Side-chain swaps in an antibody Fv against a bacterial YjbQ family protein

The starting design was an antibody Fv that sat against a bacterial YjbQ family protein, with its heavy-chain CDR-H3 loop running along one of the target's strands. All the structures here were computed, and every change in binding is a model's judgment of a predicted interface, with nothing measured.

The target sequence was: MDTQESNYFCELEIRSAKHSQFLSLTDKIEEEIQHRGWYDGLLHIFIPHTTAGITIQEDADPDVIKDILYVLDRIVPWHDPSYCHTEGNAAAHIKTALLGNSVHCNVKEGRLRLGRWQGIFLCEFDGPRTRKVQLTFLPFNK

The starting design was: VH: QVQLVQSGAEVKKPGASVKVSCKASGYDFNYYYMHWVRQAPGQGLEWMGEIEASDGDTNYNEKFNTRVTMTRDTSTSTVYMELSSLRSEDTAVYYCVLVPIFSVGSPTDYWGQGTTVTVSS VL: DIQLTQSPSFLSASVGDRVTITCSASTSDGENEWYQQKPGKAPKLLIYTHDDLGSGVPSRFSGSGSGTEFTLTISSLQPEDFATYYCHQETESTYTFGQGTKLEIK

Co-folded model of the target and the binder:
């Protein structure tokens, strides 16, 4: 494994427990930032999956996530006779396409520069599964 | 190092309840699921349910949904599984299983030593 | 209600043999795992996400498969590998174990 590239790259494995679930990554990412000495730069967070996505959303009130999941289920039902995908999980693919697979965050003085209410969430739409989350740190030049 | 210590063996009559404890040490209480898995004598493994340590949210096997309750006590890092309305077919070894939510590199699970519950008339 | 059927249920083999155990699922899209259990001991995770090795698992163990058919292979059987092996799948709020495959020394 590449030692220099490994210092600026980290792959996390996340175990979801439910069919649809948002899992907060914020505290774990802060731990990795501190452990690896990522001080000032840009953090890219990528979900290499087609049935799980990522978003930055309110972390203070859990009802926000509950409402998001409720509405997503209403607009993208799990079953629809017009779906063509033979795996039967077309809804998970569609929800992932709507949310996307990556976010970016500034890191300053070893901390994520999130707004007061913001958290970073892995968005599981076809769980339970083990999911990968790729962190890539681009340091600012000195 | 992670350690799971379960409560001791229990002998119960049909219709009673049992509450098995699982104390975790050496792991952050907020970053795991605790599963419960049982194994009847001479038989395979059967998943009963899980609880997320951070918020107490539960997901139960439908077979046990009306009879199982899982709870946690964050001050003692202890998870509990209670099974009510016991029957003779509930005789088994009951394991708690700590499943980390987050891993860097290959994951592992941590299993308790097991608690034997015997249900007899 | 997913069902997992392992084949064979019982297997006798010699040290050094290549051993293959299969797991058939009644539905597709389960995430497959394999566990090893020795008598009187709790199970240990061997394989997760179909084919990735668990922590500290020797490379003679490998997993493969997709859809409804999965295999566990031991490339060169060692004395410590005689145990019962379980496939396990995670699907839609359900976690299910197969019936087990007991591997004994010949």
């Amino acid at each position: 494994m590449d030692t220099q590239e490994s210092n600026y790259f980290c792959e996390l494995e996340i175990r979801s427990a439910k069919h649809s679930q948002f899992l907060s990554l914020t505290d774990k990412i802060e731990e990795e930032i501190q452990h690896r000495g990522w001080y000032d730069g840009l953090l890219h967070i990528f979900i290499p999956h087609t049935t799980a996505g990522i978003t930055i959303q309110e972390d203070a009130d859990p009802d926000v996530i509950k409402d998001i999941l409720y509405v997503l289920d209403r607009i993208v039902p799990w079953h629809d006779p017009s779906y063509c995908h033979t795996e039967g999980n077309a809804a998970a693919h569609i929800k992932t396409a709507l949310l996307g697979n990556s976010v970016h965050c500034n890191v300053k003085e070893g901390r994520l520069r999130l707004g007061r209410w913001q958290g970073i969430f892995l968005c599981e739409f076809d769980g339970p599964r083990t999911r990968k989350v790729q962190l890539t740190f681009l340091p600012f030049n000195k | 190092q992670v350690q799971l210590v379960q409560s001791g063996a229990e002998v119960k009559k049909p219709g009673a309840s049992v509450k098995v404890s699982c104390k975790a040490s050496g792991y952050d209480f907020n970053y795991y699921y605790m599963h419960w898995v049982r194994q009847a004598p001479g038989q395979g493994l059967e998943w009963m349910g899980e609880i997320e340590a951070s918020d107490g949210d539960t997901n139960y096997n439908e077979k046990f949904n009306t009879r199982v309750t899982m709870t946690r006590d964050t001050s003692t890092s202890t998870v509990y599984m209670e099974l009510s309305s016991l029957r003779s077919e509930d005789t088994a070894v009951y394991y708690c299983v700590l499943v980390p939510i987050f891993s860097v590199g290959s994951p592992t699970d941590y299993w308790g030593q097991g608690t034997t519950v015997t249900v007899s008339s | 209600d997913i069902q997992l059927t392992q084949s064979p249920s019982f297997l006798s083999a010699s040290v050094g043999d290549r051993v293959t155990i299969t797991c058939s699922a009644s539905t597709s899209d389960g995430e497959n795992e394999w566990y090893q259990q020795k008598p009187g001991k709790a199970p240990k995770l061997l394989i997760y996400t179909h084919d990735d090795l668990g922590s500290g698992v020797p490379s003679r163990f490998s997993g493969s498969g997709s859809g409804t058919e999965f295999t566990l292979t031991i490339s060169s059987l060692q004395p410590e590998d005689f145990a019962t092996y379980y496939c396990h799948q995670e699907t839609e709020s359900t976690y299910t174990f197969g019936q087990g495959t007991k591997l004994e020394i010949k």

Residues are numbered sequentially along each chain, without an antibody numbering scheme. Heavy-chain Ile101 and Ser103 made backbone-to-backbone hydrogen bonds with target Arg15 and Glu13. Nearby, heavy-chain Tyr33 and Val99 leaned on target Arg15, and heavy-chain Asp57 formed a salt bridge with target Lys18. The light chain covered the target's stretch from Pro128 to Thr130.

The first mutant changed heavy-chain tyrosine 33 to lysine. This CDR-H1 tyrosine had rested against target Arg15 and Ala17 and hydrogen-bonded to the Arg15 backbone. The lysine came out behind in the prediction. The model could not place the complex reliably, so there were no new contacts to read. Trading a flat ring for a flexible positive chain beside an arginine was plausibly a poor exchange.

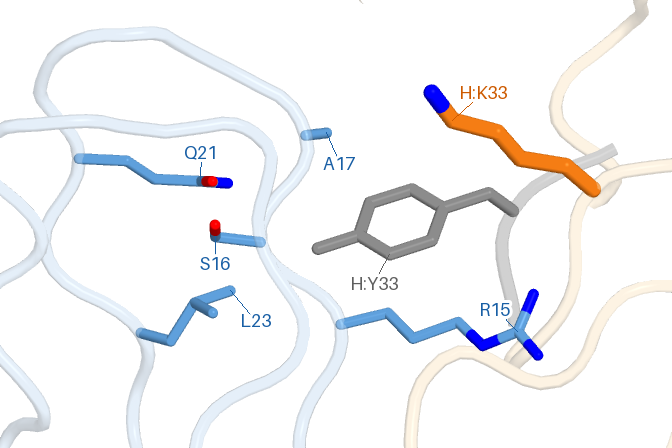
Heavy-chain tyrosine 33 to lysine near target Arg15 and Ala17, with the old side chain in gray, the new one in orange and target residues in blue. Here and below, any dashes link polar atoms that lie close in one sampled model; the description keeps to bonds found in a majority of the models.

Heavy-chain valine 104 to glutamate, again on the starting design, altered a CDR-H3 residue that only grazed target Glu11, Leu12, Lys28, Glu32 and Arg36. The calculation disfavored it, and the pose became uncertain. Despite the basic neighbors, an acid may have been unwelcome so close to the target's glutamates.

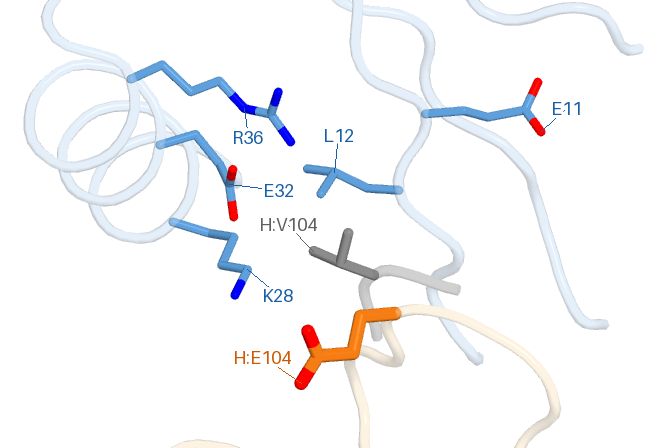
Heavy-chain valine 104 to glutamate, with target Glu11, Leu12, Lys28, Glu32 and Arg36.

Next came light-chain tyrosine 48 to alanine. This framework residue had hydrogen-bonded to target Glu13 and lain against both Glu13 and Thr130. The swap was predicted to be deleterious, and no dependable pose emerged. A methyl group probably could not span the distance that the ring and its hydroxyl had covered.

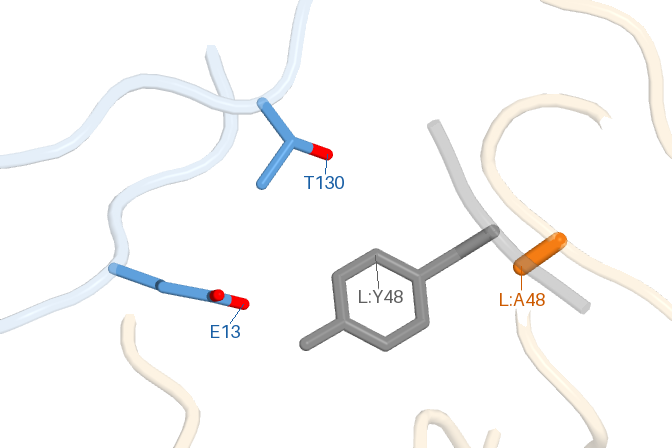
Light-chain tyrosine 48 to alanine, with target Glu13 and Thr130.

One mutant combined heavy-chain phenylalanine 102 to tyrosine with light-chain aspartate 29 to glutamate. The phenylalanine, in CDR-H3, had packed against target Ile14 and Lys28. The aspartate, in CDR-L1, had sat near the like-charged target Glu87 while making a backbone hydrogen bond to Arg129. The pair came out ahead in the prediction and became the best design so far.

Heavy-chain Tyr102 kept the old packing, extended it to target Ser24 and hydrogen-bonded to that residue's backbone. Light-chain Glu29 merely brushed target Arg129 and no longer sat near Glu87. Elsewhere, heavy-chain Pro107 settled against target Glu13, and light-chain Asp52 lost its unfavorable closeness to the same acid. The new hydrogen bond and the eased repulsion could both have helped, and this mutant could not separate them.

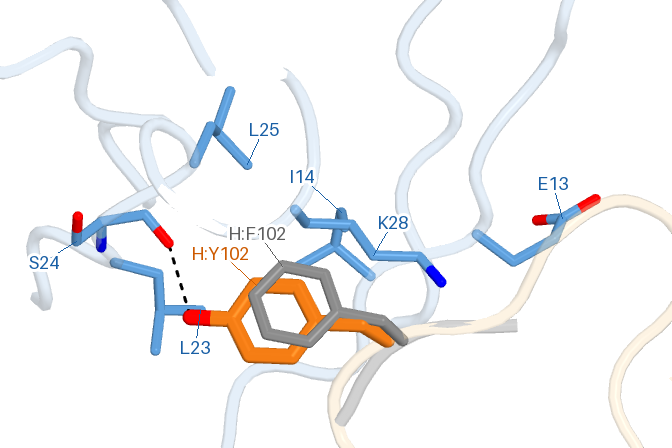
Heavy-chain phenylalanine 102 to tyrosine, with target Ile14, Ser24 and Lys28.

On that background came heavy-chain proline 107 to valine, at the CDR-H3 residue now touching target Glu13. This was predicted to be advantageous and was carried forward. The valine reached both Glu13 and Arg15, and the backbone of heavy-chain Gly105 gained a hydrogen bond to Glu13. Removing proline's ring may have let the loop fit the strand more closely. The gain came even though light-chain Tyr48 let go of target Glu13 and light-chain Glu31 lost a hydrogen bond to target Thr130.

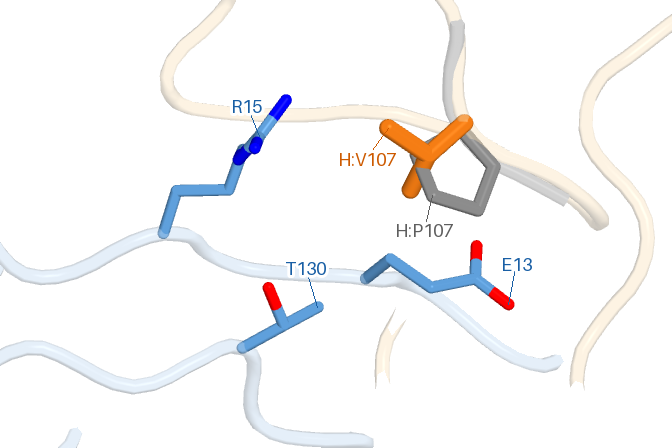
Heavy-chain proline 107 to valine, with target Glu13, Arg15 and Thr130.

Heavy-chain tyrosine 33 to aspartate put an acid in place of the ring lying on target Arg15 and Ala17. It fell far behind the best design so far in the prediction. The aspartate found no lasting contact. Heavy-chain Asp57 lost its salt bridge to target Lys18, and heavy-chain Tyr31 lost a hydrogen bond it had by then formed with target Asp27. Since both charges had now fared badly here, the site seemed to depend on the tyrosine's shape and reach.

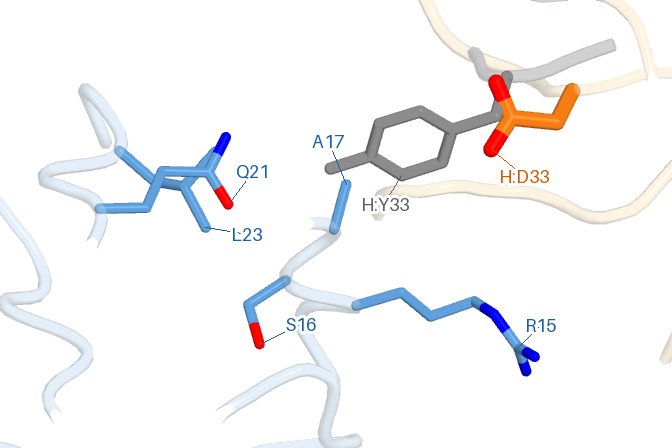
Heavy-chain tyrosine 33 to aspartate, with target Arg15, Ser16 and Ala17.

Heavy-chain glycine 105 to tyrosine added a ring where the bare backbone had hydrogen-bonded to target Glu11 and Glu13. The swap was disfavored by the calculation. The tyrosine kept the backbone pairing with Glu11 and touched target Glu5, but the bond to Glu13 disappeared. The loop may have needed glycine's flexibility to lie properly along the strand.

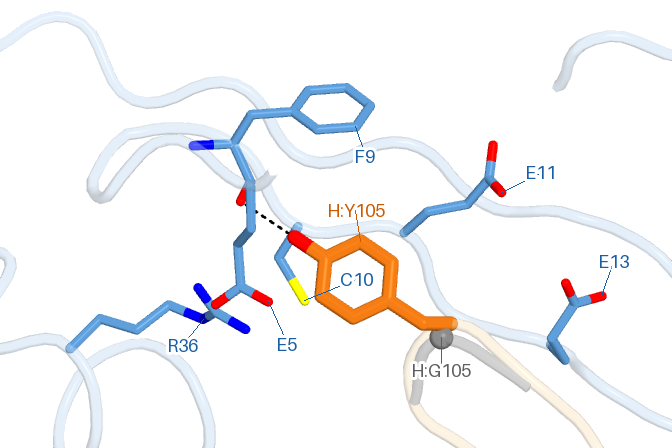
Heavy-chain glycine 105 to tyrosine, with target Glu5, Glu11 and Glu13.

With heavy-chain tyrosine 102 to aspartate, the residue replaced was the one that packed on target Ile14 and Lys28 and bonded to the Ser24 backbone. The change was predicted to be severely damaging. The aspartate did form a salt bridge with Lys28, but it gave up both Ile14 and Ser24. An ion pair was apparently poor compensation for nonpolar packing and a well-placed hydroxyl.

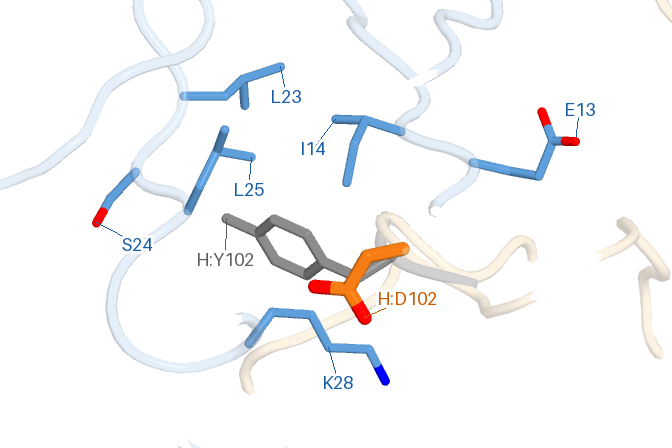
Heavy-chain tyrosine 102 to aspartate, with target Ile14, Ser24 and Lys28.

Heavy-chain serine 106 to leucine enlarged a CDR-H3 residue whose backbone had hydrogen-bonded to target Glu13. The prediction put it behind the best design so far. The leucine held no stable contact, heavy-chain Gly105 lost its pairing with target Glu11, and heavy-chain Val107 came off target Arg15. Losses on both sides suggested that the extra bulk had displaced the loop.

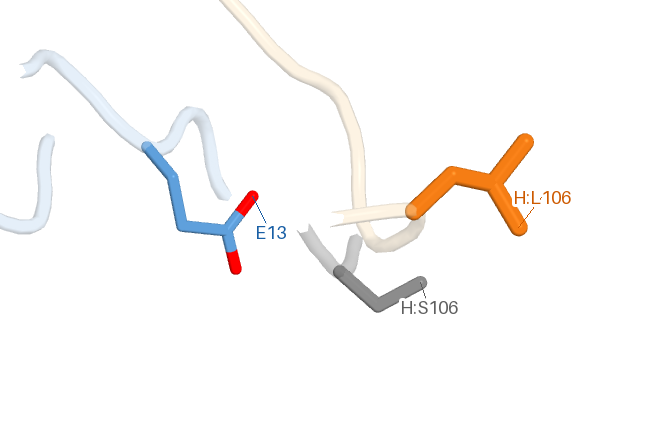
Heavy-chain serine 106 to leucine, with target Glu13.

In CDR-L2, light-chain threonine 49 to asparagine changed a residue that had rested on target Thr130. It was predicted to be neutral and was not kept. The asparagine only skimmed target Arg129 and Thr130. Light-chain Glu31 and Tyr48 regained their hydrogen bonds to the target, while heavy-chain Tyr31 and Gly105 lost theirs to Asp27 and Glu13, so the changes may have offset one another.

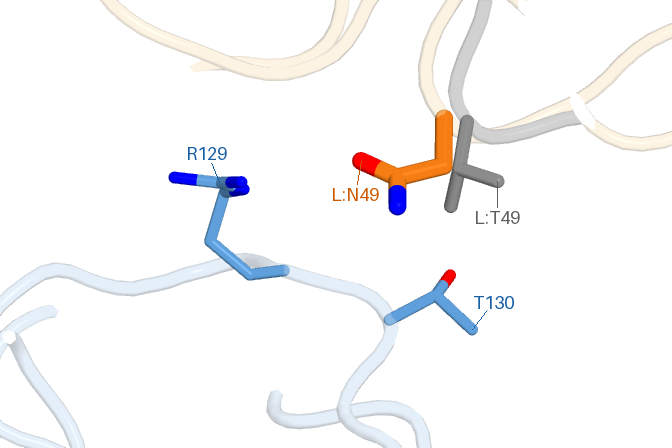
Light-chain threonine 49 to asparagine, with target Arg129 and Thr130.

Heavy-chain tyrosine 102 to phenylalanine removed just the hydroxyl that had reached the backbone of target Ser24. The calculation disfavored this return to the original residue. The ring still lay against target Ile14 and Lys28, but the hydrogen bond was gone, and light-chain Tyr48 slipped off target Thr130. This single swap suggested that the hydroxyl had contributed to the earlier double mutant's predicted gain.

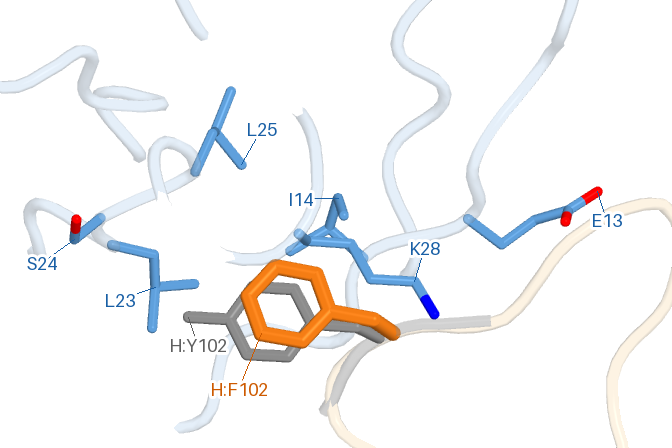
Heavy-chain tyrosine 102 to phenylalanine, with target Ile14, Ser24 and Lys28.

Heavy-chain tyrosine 102 to tryptophan offered a larger ring to the same site among target Ile14, Ser24 and Lys28. It came out far behind in the prediction. The tryptophan packed more widely, against target Leu12, Ile14, Leu25 and Lys28, yet made no bond to Ser24. Phenylalanine had lacked that bond at a smaller cost, so the contacts did not fully explain the drop, though the ring may have been too big.

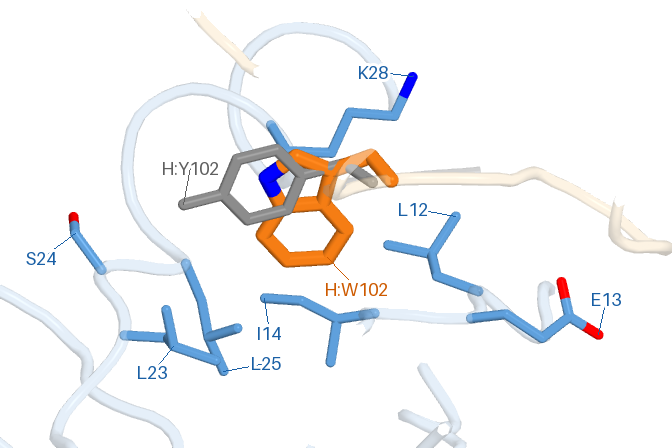
Heavy-chain tyrosine 102 to tryptophan, with target Leu12, Ile14, Leu25 and Lys28.

Light-chain glutamate 90 to lysine reversed the charge of a CDR-L3 residue that had packed against target Pro128. The swap was predicted to be beneficial, giving a new best design so far. The lysine lay along target Arg129 and hydrogen-bonded to Thr130, and light-chain Tyr48 recovered its hold on target Glu13. These gains apparently outweighed the new positive charge near target Arg15.

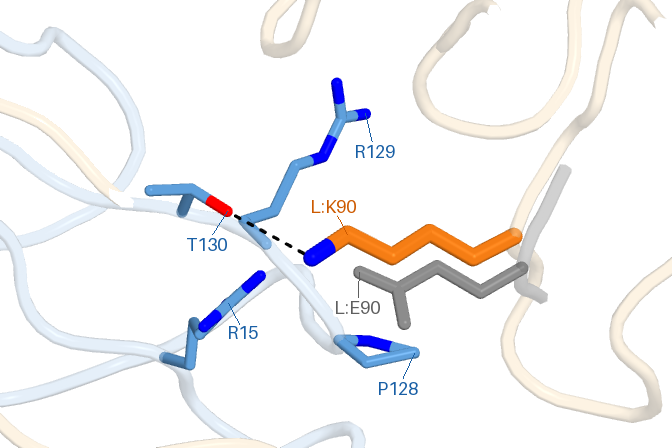
Light-chain glutamate 90 to lysine, with target Arg15, Pro128, Arg129 and Thr130.

That design then received heavy-chain tyrosine 33 to phenylalanine together with light-chain glutamate 92 to threonine. The tyrosine had held target Arg15 and Ala17, and the CDR-L3 glutamate had touched target His19. Together they were disfavored by the calculation. Heavy-chain Phe33 kept only Ala17, while light-chain Thr92 stayed on His19 and added a hydrogen bond to the target's Gly127 backbone. Light-chain Tyr48 also stopped packing on target Glu13. Losing the grip on Arg15 was a plausible cause, but neither swap was tested alone.

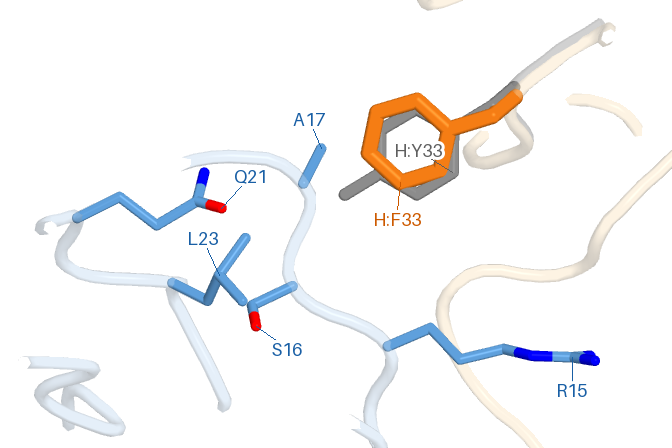
Heavy-chain tyrosine 33 to phenylalanine, with target Arg15 and Ala17.

The best design overall carried heavy-chain Tyr102 and Val107 with light-chain Glu29 and Lys90. It came out far ahead of the start in the prediction, with a confidently modelled interface, although whether it really binds remained unknown.

Its sequence was: VH: QVQLVQSGAEVKKPGASVKVSCKASGYDFNYYYMHWVRQAPGQGLEWMGEIEASDGDTNYNEKFNTRVTMTRDTSTSTVYMELSSLRSEDTAVYYCVLVPIYSVGSVTDYWGQGTTVTVSS VL: DIQLTQSPSFLSASVGDRVTITCSASTSEGENEWYQQKPGKAPKLLIYTHDDLGSGVPSRFSGSGSGTEFTLTISSLQPEDFATYYCHQKTESTYTFGQGTKLEIK

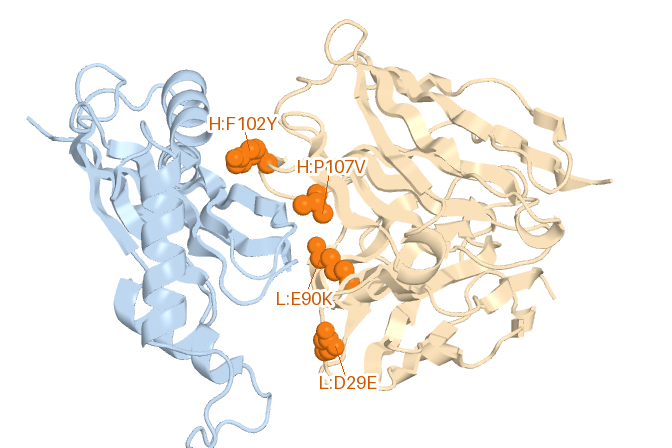
The whole final complex, with the target in pale blue, the binder in pale orange and side chains that differ from the start as orange spheres.

For this target, the predictions favored a CDR-H3 backbone paired with target Glu11, Glu13 and Arg15, with small residues at heavy-chain 105 and 106 and valine over proline at 107. They favored tyrosine at heavy-chain 33 and 102, where a ring could pack while its hydroxyl reached the target's backbone. On the light chain, they favored Tyr48 across target Glu13 and Thr130, and a long hydrogen-bond donor, lysine, at 90, while position 49 tolerated asparagine. They disfavored charges at heavy-chain 33, acids at 102 and 104, tryptophan at 102 and added bulk at 105 and 106, even when a swap brought a new salt bridge or wider packing.